Edits to a minibinder against a DUF4166 domain-containing protein

The starting design was a 74-residue helical minibinder, set against a DUF4166 domain-containing protein from Gammaproteobacteria.

Target: MPSVLAKNWFGDKFNNLHPLLQKLHTEGGRLTGDVEIYYGKGLAGVIGGRLAKKMNLPSEGTHQLVVSISHDNDGLHWGRCFDNQALVKSLFKPVGHIEQGYWIETTGPLSMKLTVDINNGGWFWRCLNVNFLGVPIPRWLIPKANAYKIIENGKYRFHVEFSLPIIGSLVSYHGLLRAENS

Starting design: SSSRLEEIADFLLFRLGLLFFAYVAAVYYRLEGDDEKAERGIRIAASDDKDELERFIREFLSERGLSDYEEYIF

This is the structural model for those sequences.
Amino acid sequence: MPSVLAKNWFGDKFNNLHPLLQKLHTEGGRLTGDVEIYYGKGLAGVIGGRLAKKMNLPSEGTHQLVVSISHDNDGLHWGRCFDNQALVKSLFKPVGHIEQGYWIETTGPLSMKLTVDINNGGWFWRCLNVNFLGVPIPRWLIPKANAYKIIENGKYRFHVEFSLPIIGSLVSYHGLLRAENS
Amino acid sequence: SSSRLEEIADFLLFRLGLLFFAYVAAVYYRLEGDDEKAERGIRIAASDDKDELERFIREFLSERGLSDYEEYIF
């Protein structure tokens, strides 16, 4: 059964997403390809490397990535597998609707409240807050996140960058993944 | 130079981050009614004893079967 969770959250604006993004978030799927991981320079890179480790990212450089997307009544389940290593599981649960609602992403003890902006068919995440075991992390401890997913020539392009004021980019990663027929 | 950068990063990440996680543990102990452990967490967080702070956080996680979460803290 296709999921209606994302469609209901976006309402009419769901149709503004690229058709492949619509399909992935209703039917699920599997994405494969390479990811490039970059640390910042100097202090930013030291902080970025520590952050990457805490987020279960592999080392700086090029890695193979397989993303498995499924759903149930609790939400959208995203499994990320780097270099055929252990699966990193995240749960994305929409709350309310796009106008005043948000998504909750849960990964281990971390829970993020997020919203989405649509631009040229792309999905642009915007972080509202982060909690550890239900306790809010002070905003000054939270790096600014720039995260999006778009479709380029039929392939899934994603980008994530974490940065701090003055210090700059801590860690970023991006990839161009092929969607497998499901 | 690179050693000093790692010292600065360690100070920012471990001291501030560990204090936050100790606060999380104290909140949980307070909610559970274990006021002694909650107050102990606050006192340890105020001290300059990094090892005791780490042990407090590990003990908190272990008691709840959450030791796998250490990789998100340490």

The binder's first helix ran along the target's helical residues Leu43, Val46, Ile47 and Arg50, then met a hydrophobic stretch from Phe132 to Pro138. Its fourth helix lay against the target's Gly108–Pro109 loop and reached target Lys54. All structures and effects on binding here were predicted by computer, and none was measured.

1. The first variant had glutamine in place of Glu6, which rested against target Val46. The modelled interaction was essentially unchanged. Gln6 hydrogen-bonded to target Arg50, but this brought no net gain, and the starting design remained the working design.

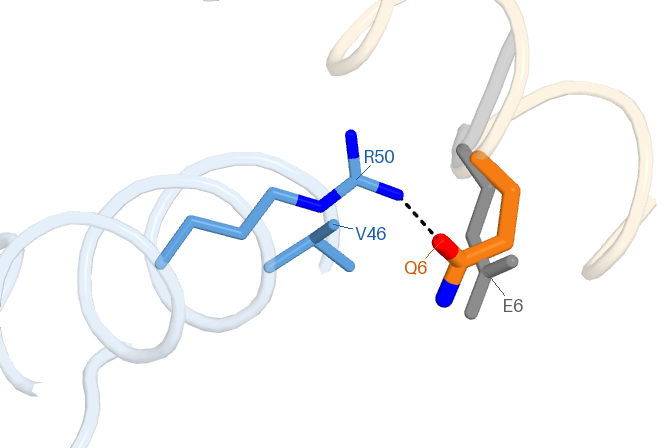
Glutamine in place of Glu6 near Val46 and Arg50, with the old side chain gray, the new one orange and target residues blue. Throughout, dashed lines are the polar contacts of just the one model drawn; the text goes by what most predictions agree on, which may be fewer bonds.

2. Histidine went in place of Phe60, a third-helix residue that only grazed target Leu133. This was computed to be strongly unfavorable, and the binder could no longer be placed reliably. So slight a contact hardly explains that; the phenylalanine may have supported the binder's own fold.

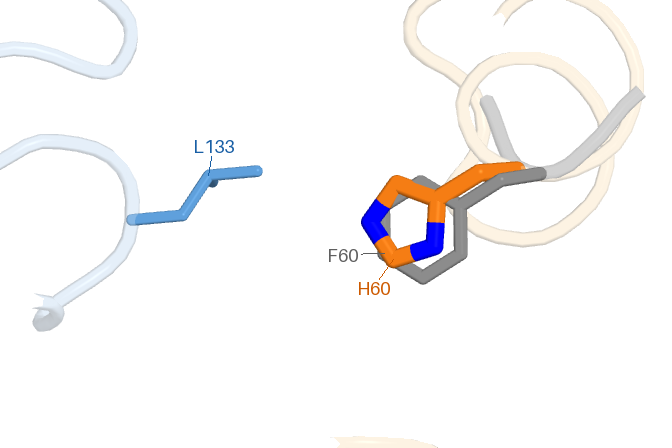
Histidine in place of Phe60, laid onto the earlier pose, with target Leu133.

3. Tyr72 lay against target Gly108 and Pro109, and glutamate was tried in its place. The variant was expected to be a much weaker binder, with no dependable docking position. A carboxylate is probably a poor substitute for a flat ring against this uncharged loop.

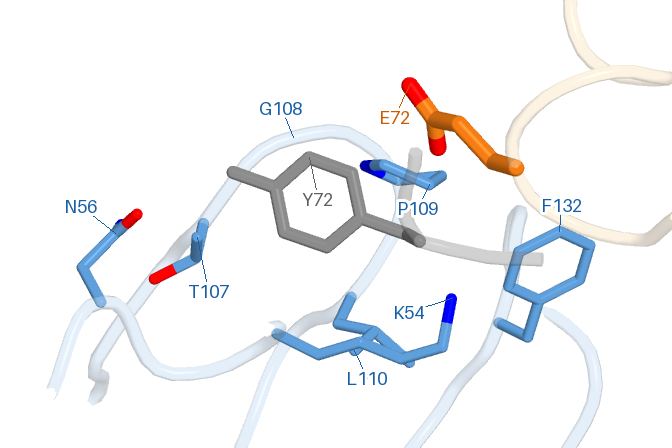
Glutamate in place of Tyr72, with target Gly108, Pro109 and their neighbors.

4. Next came arginine in place of Val24, which nestled among target Phe132, Leu133 and Val135. The modelled interaction got far weaker, and the placement became uncertain. A long, charged side chain likely could not fit this snug hydrophobic site.

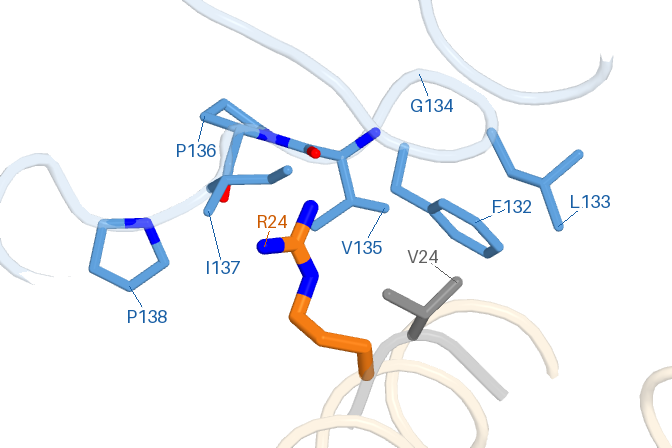
Arginine in place of Val24, laid onto the earlier pose, with target Phe132 through Pro138.

5. Methionine was put in place of Leu13, which touched target Ile47 and Arg50. The edit was computed to be neutral and was not kept. Met13 held the same partners, suggesting that the two nonpolar side chains did much the same job.

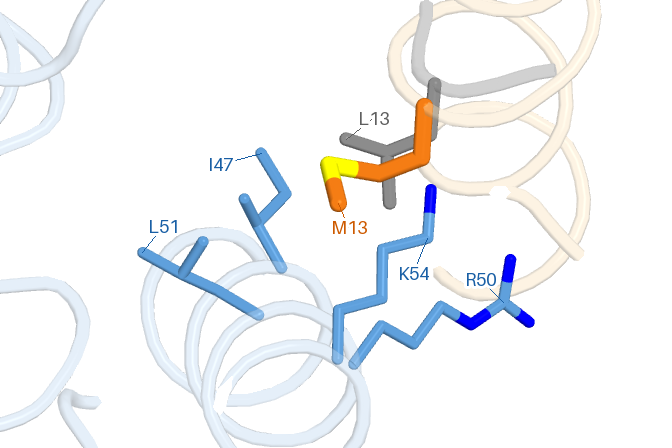
Methionine in place of Leu13, with target Ile47, Arg50, Leu51 and Lys54.

6. This variant carried leucine in place of Phe14, which had no consistent partner on the target. Predicted binding stayed about level, and the phenylalanine was retained. Leu14 found no partner either, so little seemed to depend on the position at this stage.

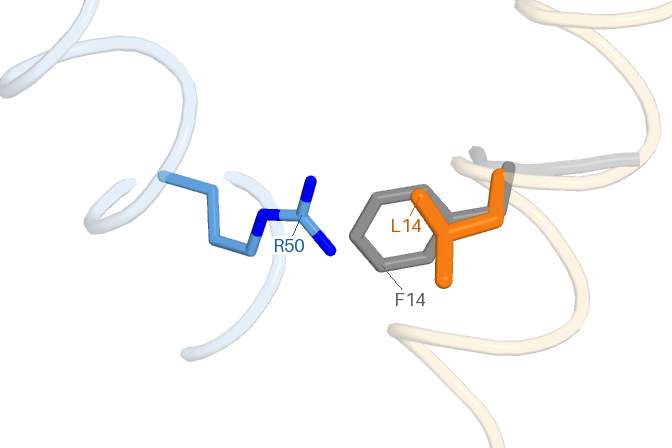
Leucine in place of Phe14, with target Arg50.

7. Glutamine was tried in place of Glu71, at the fringe of target Lys54 and Asn56. The variant was expected to be a stronger binder and became the working design. Gln71 only brushed the same residues, so the contacts do not explain the gain. An amide can both donate and accept hydrogen bonds, which may suit this polar edge.

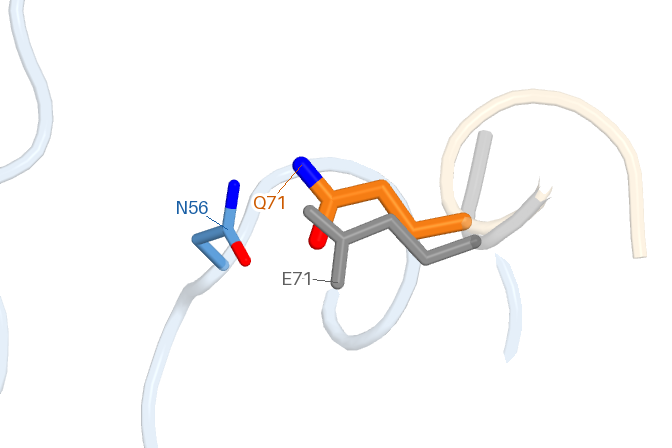
Glutamine in place of Glu71, with target Asn56.

8. The same position then received phenylalanine in place of Gln71, whose contact with target Lys54 and Asn56 was light. The modelled interaction got much weaker. Phe71 merely skimmed Lys54, and although binder Leu61 reached target Pro109, binder Phe20 lost target Phe132 and Pro136. The bulky ring may have disturbed the seating of the first helix.

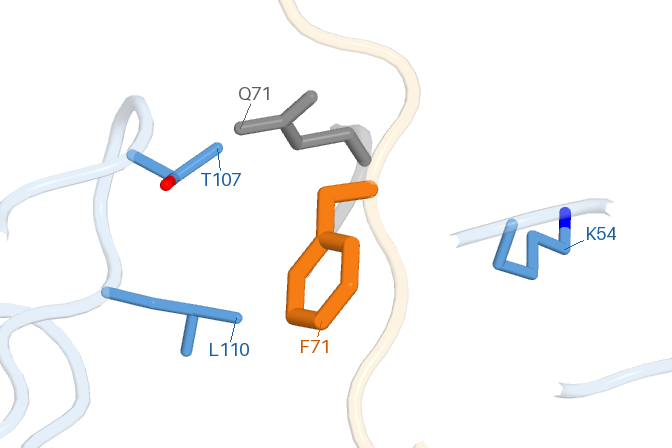
Phenylalanine in place of Gln71, the old binder laid onto the new pose, with target Lys54, Thr107 and Leu110.

9. Arginine went in place of Tyr28, which leaned on target Leu133 and hydrogen-bonded to its backbone. The edit was computed to be unfavorable. Arg28 made only glancing contact with target Leu133 and Val135, and binder Leu5 and Ile8 came off target Leu43. Losing both the ring and the hydrogen bond probably loosened the whole helix.

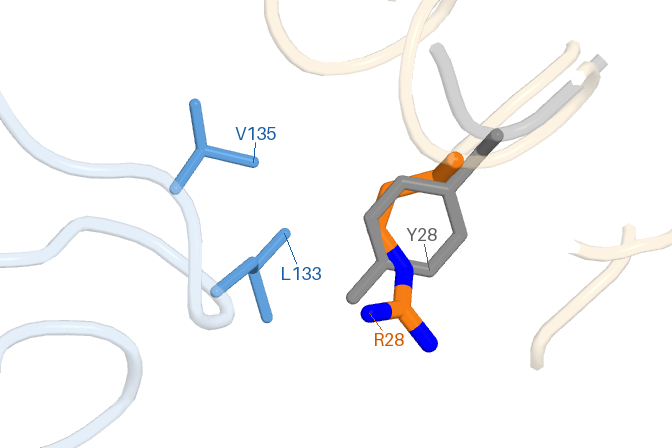
Arginine in place of Tyr28, with target Leu133 and Val135.

10. Phe21 sat against target Phe132, and leucine was tested in its place. A weaker binder was expected from this variant. Leu21 still reached Phe132, so the loss may reflect a smaller contact surface or the missing ring-to-ring interaction.

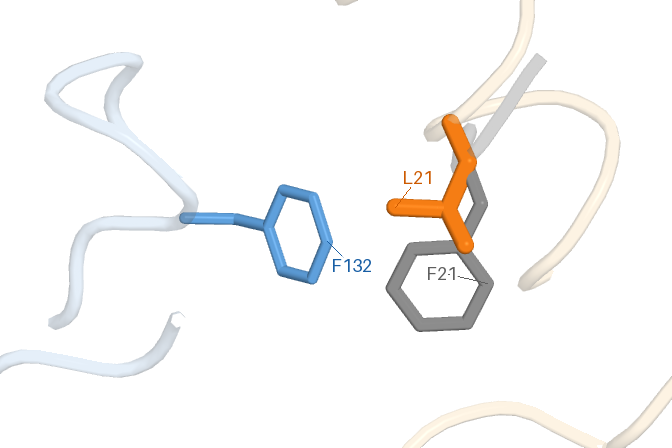
Leucine in place of Phe21, with target Phe132.

11. Valine was put in place of Leu13, which in the working design touched target Arg50. The modelled interaction got stronger, and the edit was carried forward with Gln71. Val13 met target Ile47, while binder Phe14 now lay against target Ile47, Arg50 and Lys54. The shorter side chain may have let its neighbor settle in, as leucine and methionine had not.

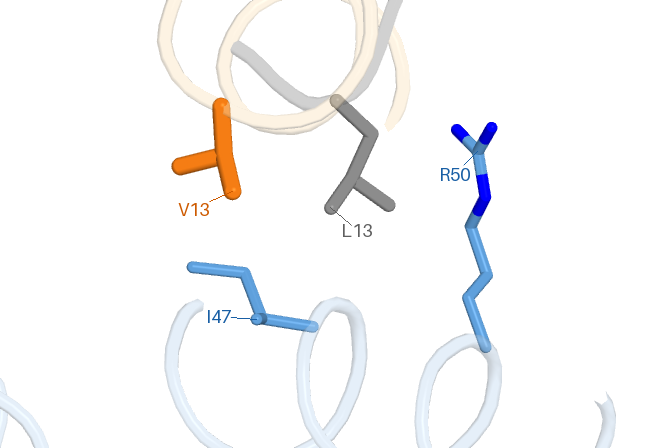
Valine in place of Leu13, with target Ile47 and Arg50.

12. Phenylalanine was tried again in place of Gln71, which by now hydrogen-bonded to target Asn56. It was computed to be highly unfavorable. Phe71 only brushed target Lys54, the binder shifted, and its Phe20 again lost target Phe132 and Pro136. The ring could not replace the hydrogen bond and seemed to force a poorer fit.

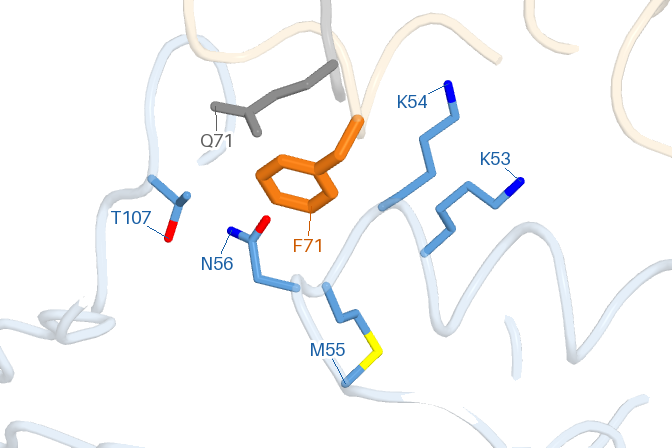
Phenylalanine in place of Gln71, with target Lys53 through Asn56 and Thr107.

13. Glutamine went in place of Phe20, which spanned target Phe132, Val135 through Pro138, and Leu141. The variant was expected to be a far weaker binder, and no trustworthy arrangement of the complex emerged. A polar amide presumably could not replace the ring at the center of this hydrophobic patch.

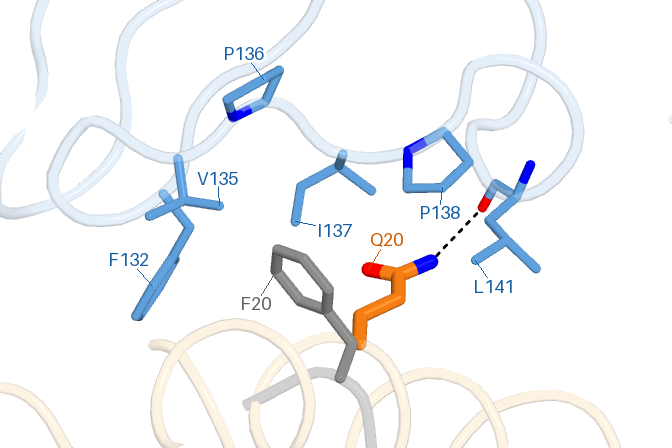
Glutamine in place of Phe20, with target Phe132, Val135 through Pro138, and Leu141.

14. Leucine in place of Phe21, still a partner of target Phe132, was retested alongside Val13. This time the modelled interaction got much weaker. Leu21 kept its partner, but binder Val24 lost target Leu133, Phe14 lost target Lys54, and Gln71 lost its bond to target Asn56. The larger ring may have held the surrounding contacts in register.

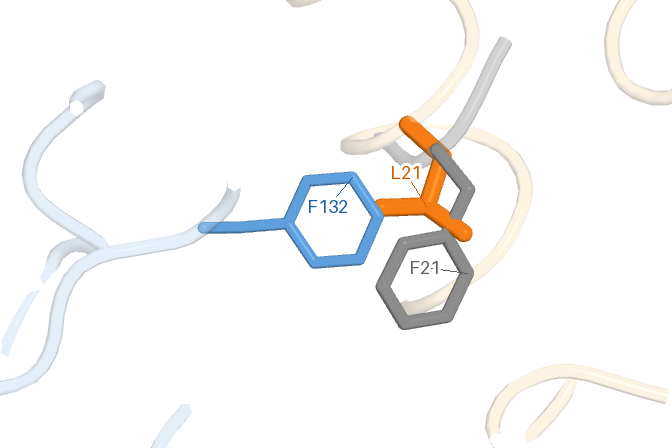
Leucine in place of Phe21, beside target Phe132.

15. Glutamate was put in place of Gly17, which scarcely reached target Leu141. The edit was computed to be favorable and joined the working design. Glu17 formed a salt bridge with target Lys54, which binder Phe14 no longer touched. The charge pair probably drove the gain, though glutamate also favors a helix more than glycine does.

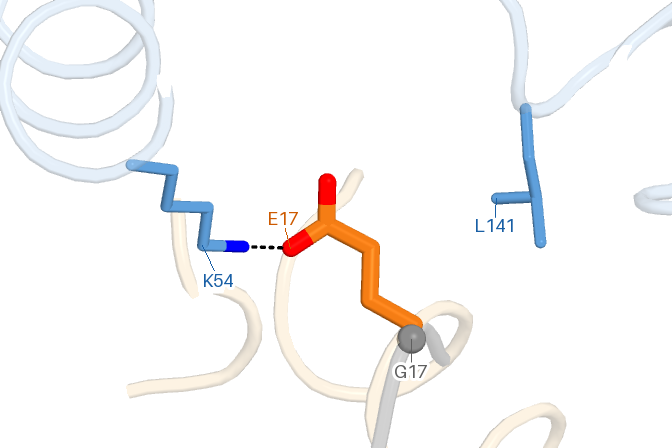
Glutamate in place of Gly17, with target Lys54 and Leu141.

16. Leu5 fitted against target Gly42, Leu43 and Val46, and phenylalanine was tried in its place. The result was expected to be a much weaker binder. Phe5 made no lasting contact, and binder Ile8, Phe14 and Phe20 lost target Leu43, Ile47 and Val135, respectively. The ring was probably too large for the site and displaced the helix.

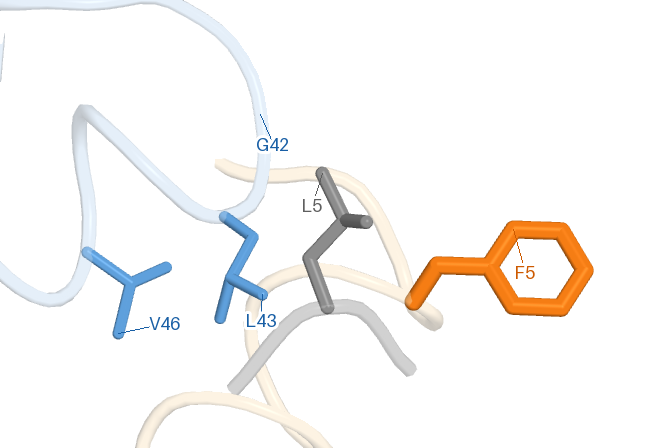
Phenylalanine in place of Leu5, with target Gly42, Leu43 and Val46.

17. Arginine went in place of the binder's Lys50, a third-helix residue with no regular target contact. The modelled interaction hardly changed, and the lysine stayed. The new arginine came near the target's own Arg50, a like charge that offered no evident benefit.

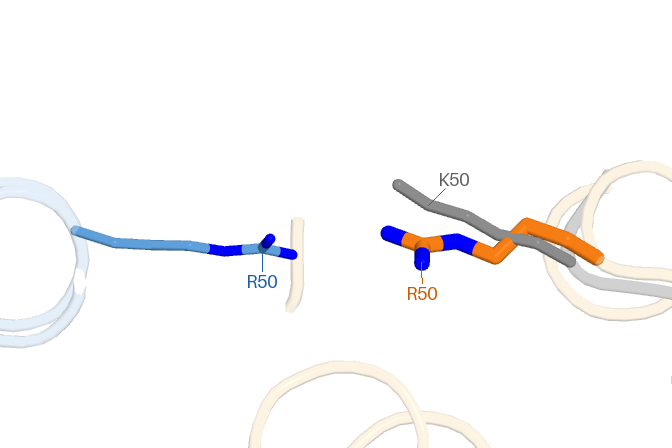
Arginine in place of binder Lys50, with target Arg50.

The best design carried Val13, Glu17 and Gln71, and was expected to be a much stronger binder than the start.

Final design: SSSRLEEIADFLVFRLELLFFAYVAAVYYRLEGDDEKAERGIRIAASDDKDELERFIREFLSERGLSDYEQYIF

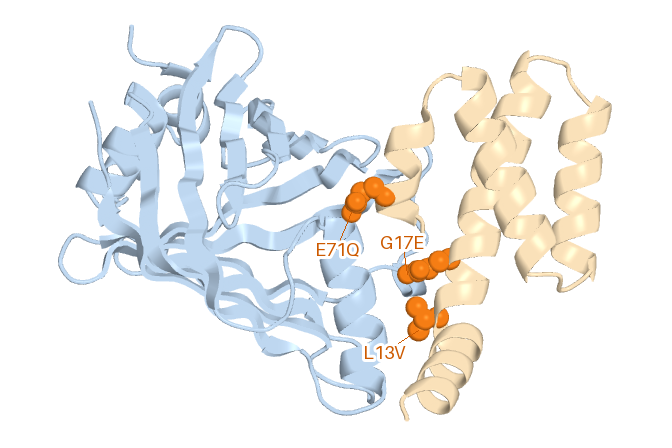
The final complex, with the target pale blue, the binder pale orange and the side chains that differ from the start as orange spheres.

For this target, the predictions favor hydrophobic cover of the Phe132–Pro138 stretch, with the binder supplying aromatic rings at 20 and 21, a compact nonpolar residue at 24, and Tyr28 bonded to the target's Leu133 backbone. Along the target's helix they favor binder Leu5 by Leu43 and a short Val13 by Ile47, with binder Phe14 alongside. Binder Tyr69 and Tyr72 cover target Pro109, and binder Phe60 appears worth keeping despite its slight contact. Polar groups are favored where they have partners: binder Glu17 with target Lys54, and binder Gln71 with target Asn56 and the Lys53 backbone. The predictions argue against charged or polar replacements at binder positions 20, 24, 28, 60 and 72, against shrinking Phe21 to leucine, and against phenylalanine at 5 or 71.